# Mutating a nanobody against an antibiotic biosynthesis monooxygenase

The target was an antibiotic biosynthesis monooxygenase from Eubacteriales.

Target sequence: MITIVSKNIVKEGKAEEFKALAKELIEESRKETGCISYNLNQDISNKNILTFIEEWEDKAAIDKHNKSAHFTSIVPKLGELREEKDLNLYIRV

Starting nanobody, numbered sequentially like the target: DVQLQASGGGSVQAGGSLRLSCVASQNIDDFLEMGWYRQVPGSQRERVALIYSIVTYYAGSVEGRFTISRDNAKNSIYLQMNNLKPEDSAVYYCRAFDEEDYWGQGTQVTVSS

All structures and binding changes described here were computed predictions, not experimental observations.

## S53A+Y57Q

With S53A+Y57Q, both in the binder's CDR2, predicted binding held about steady. Ala53 gave up the serine's hydrogen bonds to Asp63 and Asn66 on a target helix but still rested against Asn66, to which binder Tyr52 now hydrogen-bonded. Gln57 lay along the target's Lys85, Asp86 and Leu87 strand as the tyrosine had, and formed hydrogen bonds to its backbone. The gains and losses may have balanced, and the parent sequence was kept.

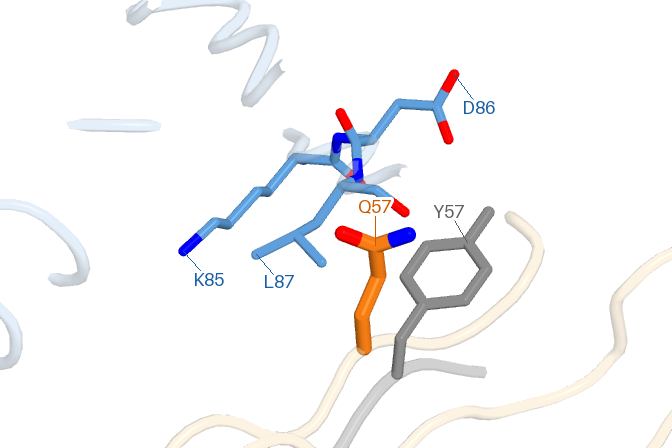
Y57Q beside target Lys85, Asp86 and Leu87, with the old side chain in gray, the new one in orange and target residues in blue. Only one of the repeated predictions is pictured each time, with dashes for its possible hydrogen bonds; a bond that most other predictions lack is treated as absent in the text.

## Y52S+S53T

The predicted effect of Y52S+S53T on binding was negative. In the parent sequence, CDR2 Tyr52 lay against a hydrophobic patch formed by target Ile4, Ile62, Leu87 and Leu89. The mutant could not be placed reliably on the target. A small, polar serine may have left that patch uncovered, or threonine's extra methyl may have crowded target Asn66, but the two mutations could not be judged separately.

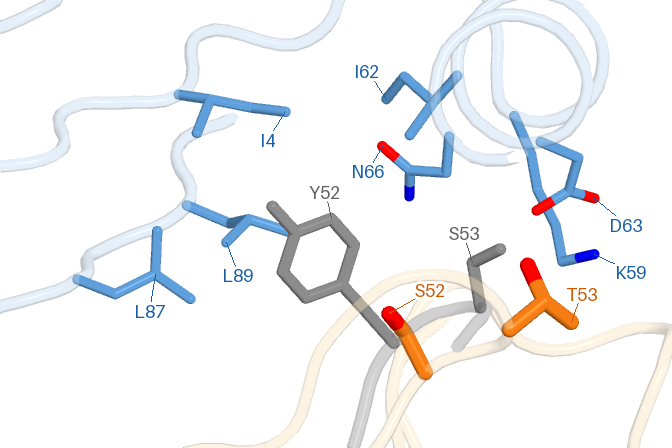
Y52S+S53T laid onto the parent's pose, near target Ile62, Asp63, Asn66, Leu87 and Leu89.

## D30L

The D30L mutant's predicted affinity was essentially maintained. Asp30, in CDR1, only grazed target Lys59, and leucine did the same. Trading a negative charge for a hydrophobic side chain probably mattered little because the position sat at the rim of the interface. The mutation was not carried forward.

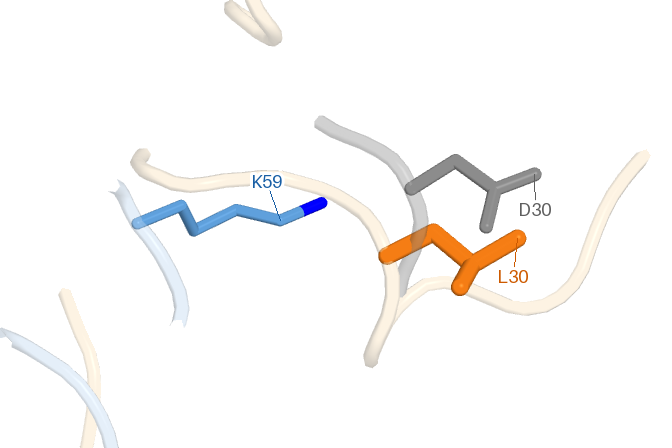
D30L beside target Lys59.

## L32E

L32E lowered the predicted affinity relative to the parent sequence. CDR1 Leu32 had nestled against target Ile2, Lys59 and Leu89, and with glutamate there the model found no dependable binding arrangement. Although a lysine was nearby, the site was largely hydrophobic, and stripping water from a carboxylate probably cost more than any charge attraction could repay.

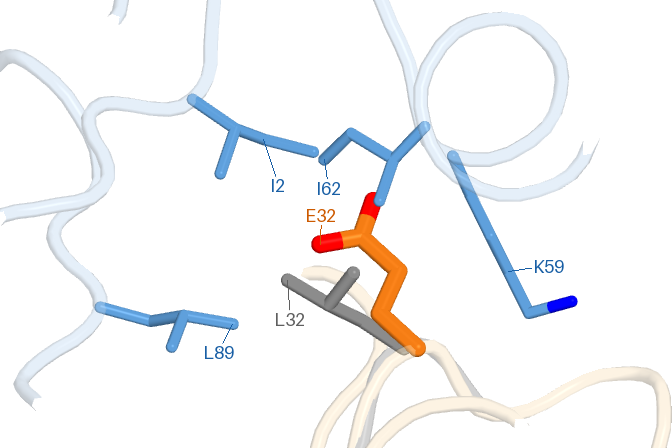
L32E laid onto the parent's pose, among target Ile2, Lys59, Ile62 and Leu89.

## F97Y

As a result of F97Y, the binder gained predicted affinity. This CDR3 residue leaned on Ile91, in a target strand, both before and after the mutation. Tyrosine kept the aromatic ring and added a hydroxyl, but no new hydrogen bond to the target appeared, so the contacts did not explain the gain. The mutant became the parent sequence.

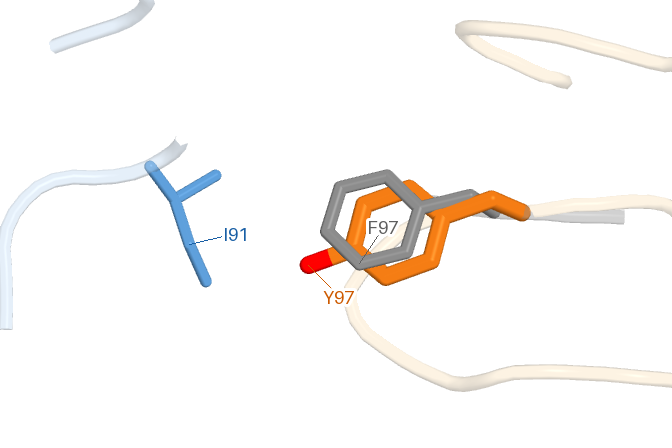
F97Y beside target Ile91.

## L50I+Y57T

For the CDR2 pair L50I+Y57T, modelled binding stayed about the same. Residue 50 only brushed target Leu87, whether it was leucine or isoleucine. The shorter Thr57 kept the tyrosine's contact with Leu87 but lost the one with Asp86. This stretch of target strand apparently did not require an aromatic partner. Neither mutation was retained.

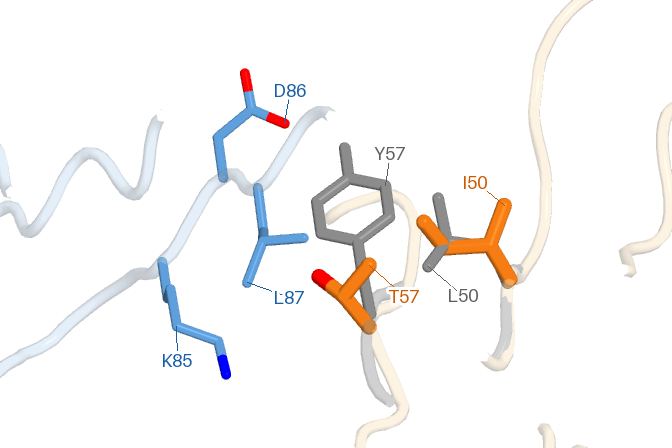
L50I+Y57T beside target Lys85, Asp86 and Leu87.

## L32S+Y52H

The effect of L32S+Y52H on computed binding was strongly negative, and no trustworthy complex emerged. Binder Leu32 had covered target Ile2 and Leu89, while Tyr52 had covered Leu89 and the rest of the hydrophobic patch. Serine and histidine offered more polar surfaces at both positions at once, which plausibly undermined the nonpolar core of the interface. The share due to each mutation was unknown.

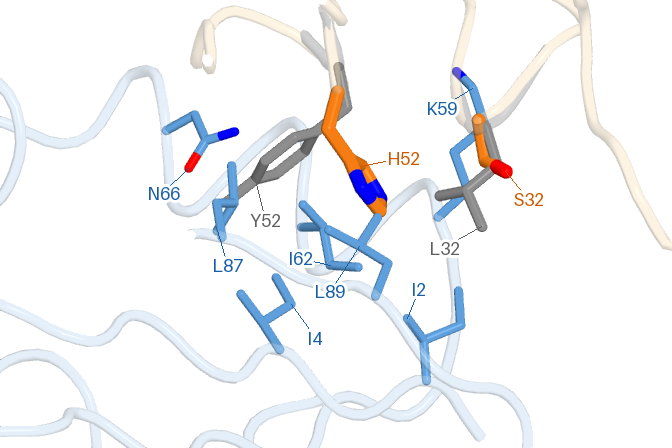
L32S+Y52H laid onto the parent's pose, near target Ile2, Ile4, Ile62, Leu87 and Leu89.

## L32F

The L32F mutant's predicted affinity decreased. Phenylalanine kept the leucine's contacts with target Ile2 and Leu89 and also reached Lys59 and Ile62. Elsewhere, the backbone of binder Phe31 gained a hydrogen bond to target Lys59 and Ile54 met target Lys67, while framework Arg47 lost its hydrogen bond to target Asn88. The bulkier ring may have nudged the binder into a poorer fit despite touching more of the target. Leu32 stayed.

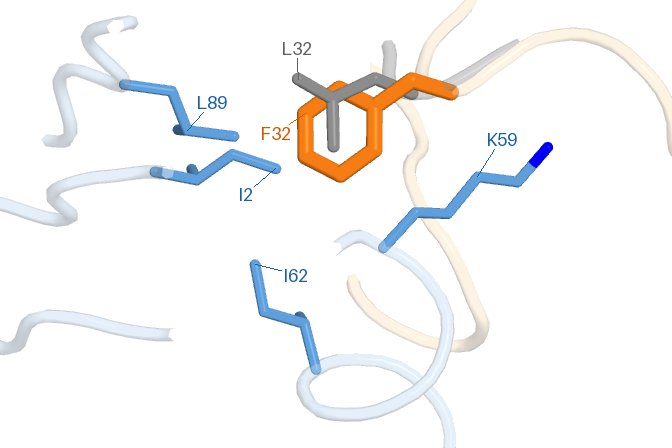
L32F among target Ile2, Lys59, Ile62 and Leu89.

## I28V+Y52V

Relative to the parent sequence, I28V+Y52V raised the predicted affinity. CDR1 residue 28 had no persistent contact with the target in either form. Of the patch that Tyr52 had covered, Val52 touched only Leu89, and binder Leu50 now settled against target Leu87. Binder Arg47 and Ser53 lost their hydrogen bonds to target Asn88 and Asn66, respectively, and Tyr57 came away from Leu87.

These mostly lost contacts did not explain the improvement. A compact hydrophobic residue at 52 may have let CDR2 sit more comfortably, but a contribution from Val28 could not be excluded. Both mutations entered the parent sequence.

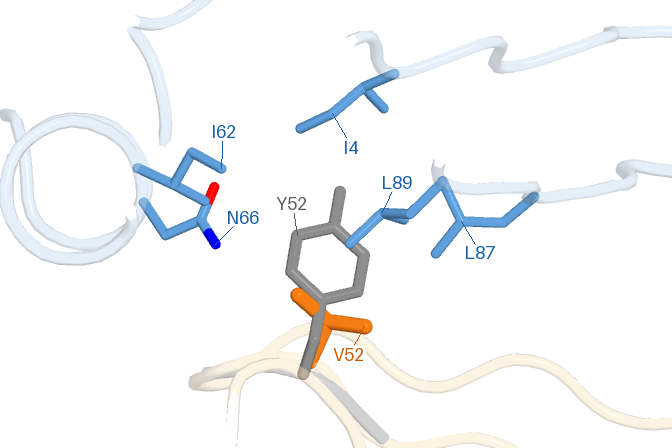
Y52V near target Ile4, Ile62, Asn66, Leu87 and Leu89.

## D30Y+V52A

With D30Y+V52A, much predicted affinity was lost, and the mutant's position on the target became uncertain. Binder Asp30 had been only marginally in contact with target Lys59, whereas Val52 had rested on Leu89. Alanine may have been too short to fill that space. Position 30 had tolerated leucine earlier, which pointed toward V52A as the cause, though the larger tyrosine might also have interfered.

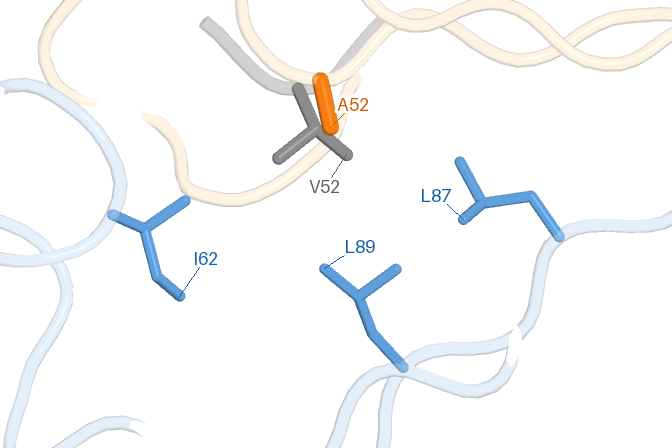
V52A near target Ile62, Leu87 and Leu89.

## Y97L

Under Y97L, predicted binding worsened sharply. Tyr97 had only a light contact with target Ile91 in this parent sequence, and leucine made no lasting contact at all. CDR2 contacts shifted too: Thr56 lost a backbone hydrogen bond to target Lys85, while Tyr57 gained a hydrogen bond to that residue and left Asp86. So large a drop from so light a contact suggested that the ring also supported the binder's own loop structure. Tyr97 was kept.

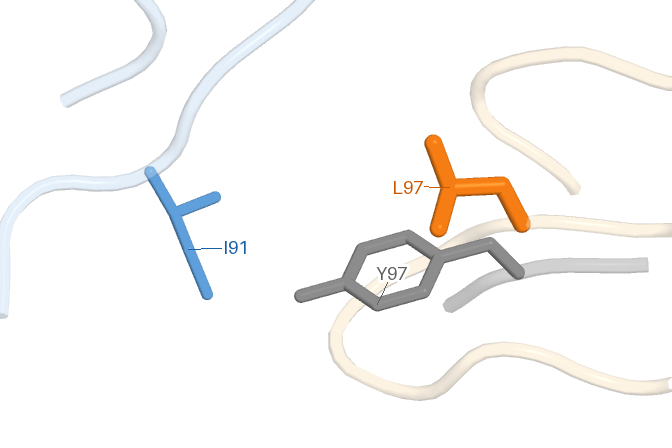
Y97L beside target Ile91.

## F31S+S53T

The modelled effect of F31S+S53T on binding was strongly negative, with no reliable docking arrangement. CDR1 Phe31 had only skimmed target Lys59, and Ser53 had sat against target Asn66. Removing the phenyl ring may have loosened CDR1, or the branched threonine may have fitted badly against the helix. Both mutants containing S53T had fared poorly, but each carried another mutation that could have been responsible.

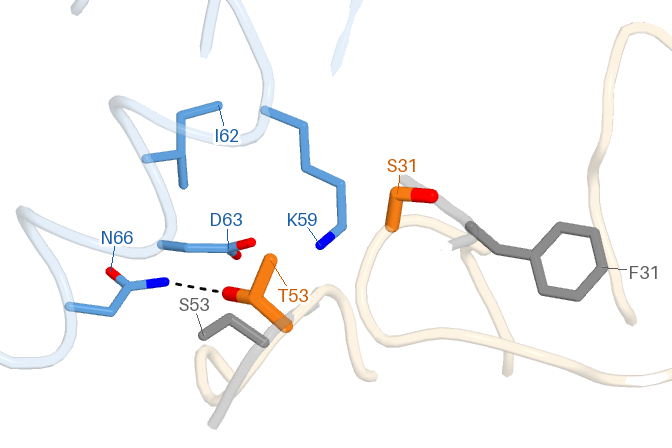
F31S+S53T near target Lys59, Ile62, Asp63 and Asn66.

## V55Y+Y57K

The predicted affinity of the V55Y+Y57K mutant decreased greatly. CDR2 Val55 had touched target Phe71, whereas Tyr55 lay against Lys85 and Leu87 and hydrogen-bonded to Lys85. Lys57 formed a salt bridge with target Asp86 and a hydrogen bond to Asn88.

Meanwhile, framework Arg47 lost both its salt bridge with Asp86 and its hydrogen bond to the Leu87 backbone, and binder Leu50 left Leu87. The new lysine may have competed with Arg47, or the tyrosine may have shifted the pose. Either way, the new contacts did not appear to make up for those displaced.

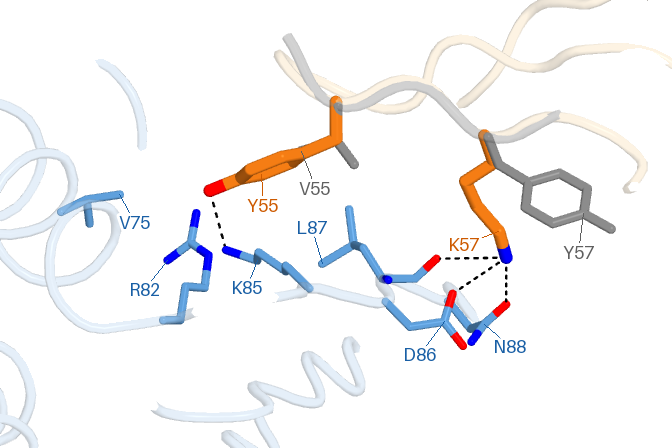
V55Y+Y57K, with the parent binder laid onto the mutant's pose, near target Lys85, Asp86, Leu87 and Asn88.

## L32D

L32D lowered the computed affinity far below that of the parent sequence. The leucine had lain against target Ile2, Lys59 and Leu89, and the aspartate mutant had no well-defined bound position. As with glutamate, the likely problem was a charge placed against nonpolar side chains. The shorter aspartate would also have filled less of the space that leucine vacated.

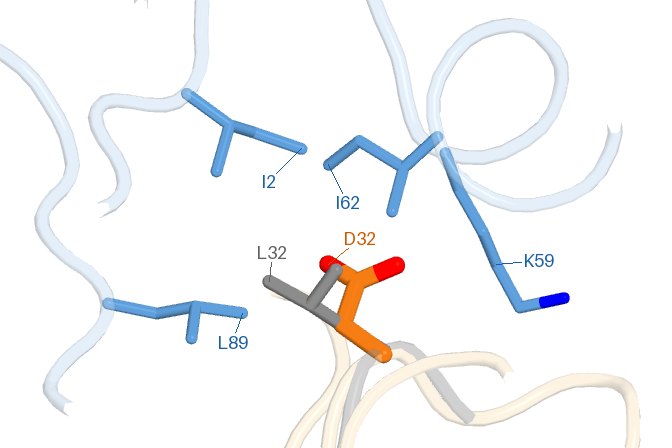
L32D laid onto the parent's pose, among target Ile2, Lys59, Ile62 and Leu89.

## Y57D

As a result of Y57D, predicted affinity was gained. Where the tyrosine had simply rested against target Lys85 and Asp86, Asp57 formed a salt bridge with Lys85, contacted Asp86 and Leu87, and hydrogen-bonded to the Leu87 backbone. Binder Val55 also picked up a contact with target Asn66.

The new carboxylate sat close to the like-charged Asp86, but the salt bridge and hydrogen bond apparently outweighed that repulsion. Binder Arg47, paired with Asp86, may have helped offset it. This mutant became the parent sequence.

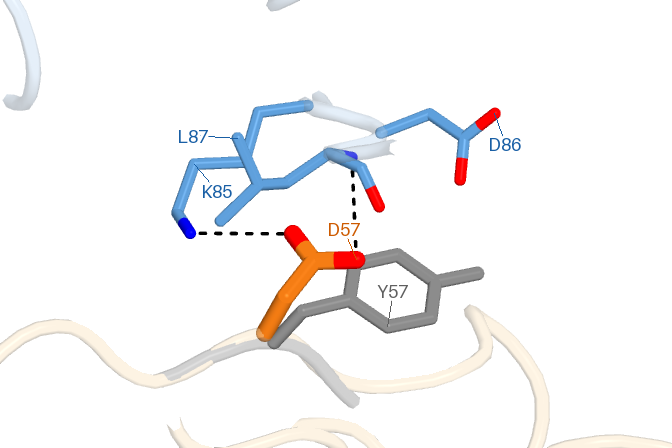
Y57D beside target Lys85, Asp86 and Leu87.

## Y97I

With Y97I, modelled binding worsened markedly. Isoleucine did not sustain even the tyrosine's faint contact with target Ile91, and no other contact changes accounted for the size of the loss. Together with the leucine result, this suggested that hydrophobicity alone was insufficient at position 97 and that the reach or flat shape of an aromatic ring mattered.

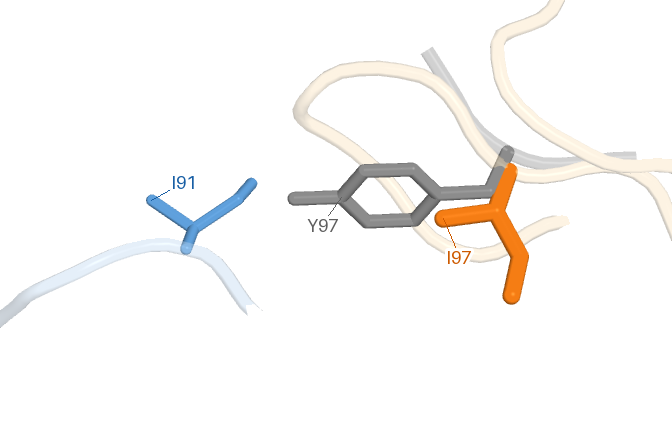
Y97I beside target Ile91.

## S53R

The effect of S53R on predicted binding was strongly negative. Ser53 had fitted against target Asn66, and the arginine mutant could not be positioned with any confidence. Target Asp63 offered a possible charge partner, but the same helix carried Lys59 and Lys67. A long, positive side chain probably met crowding or repulsion at a site where only the small serine and alanine had been accommodated.

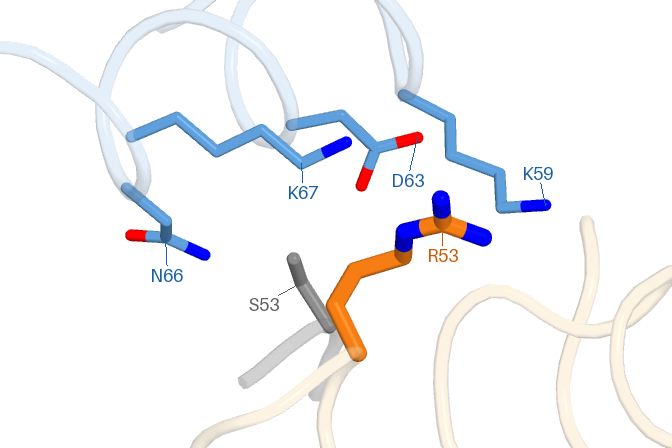
S53R laid onto the parent's pose, near target Lys59, Asp63, Asn66 and Lys67.

## D57A

The D57A mutant's predicted affinity decreased. Ala57 still touched target Asp86 and Leu87 and removed the like-charge pairing, but it gave up the salt bridge with Lys85 and the hydrogen bond to the Leu87 backbone. Binder Val52 and Val55 gained contacts with Leu87, and Val55 left Asn66. The result supported the inference that the aspartate's polar interactions were worth more than its repulsion cost, and Asp57 was retained.

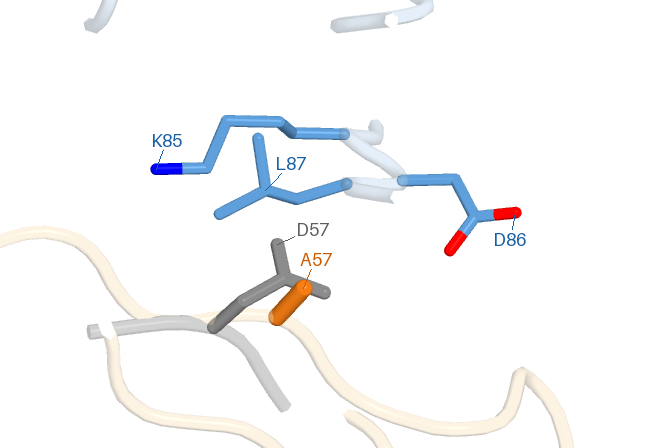
D57A beside target Lys85, Asp86 and Leu87.

## The resulting design

The best design overall carried I28V+Y52V+Y57D+F97Y. It was predicted to bind far better than the starting nanobody, and its interface was modelled with confidence.

Final sequence: DVQLQASGGGSVQAGGSLRLSCVASQNVDDFLEMGWYRQVPGSQRERVALIVSIVTDYAGSVEGRFTISRDNAKNSIYLQMNNLKPEDSAVYYCRAYDEEDYWGQGTQVTVSS

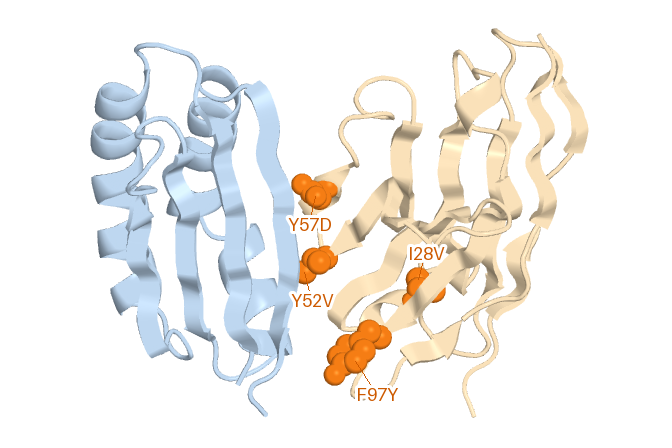
The whole final complex, with the target in pale blue, the binder in pale orange and the side chains that differ from the start as orange spheres.

## What the predictions favored

At the target's hydrophobic patch, the predictions favored medium-sized aliphatic side chains: binder Leu32 against Ile2, Lys59 and Leu89, Val52 against Leu89, and Leu50 against Leu87. Acidic residues and the larger phenylalanine were disfavored at 32. Serine, histidine and alanine fared poorly at 52, although every substitution there, including valine, came with a second mutation.

Along the target strand from Lys85 to Asn88, they favored complementary charges and backbone hydrogen bonds. Framework Arg47 paired with Asp86 and hydrogen-bonded to Leu87 and Asn88, while the Thr56 backbone bonded to Lys85. Position 57 accepted several neutral residues but did best as aspartate, paired with Lys85. The bulky, positive combination of Tyr55 and Lys57, which displaced Arg47's contacts, was one to avoid.

On the helical side, they favored a small residue at binder position 53 next to target Asn66, and clearly disfavored arginine. Binder Ile54 and Val55 rested on Asn66, Val55 also reached Phe71, and the Asp29 backbone bonded to Lys59. At CDR3 position 97, near target Ile91, they favored an aromatic ring, preferably tyrosine, with leucine and isoleucine to be avoided despite how little of the target that residue touched.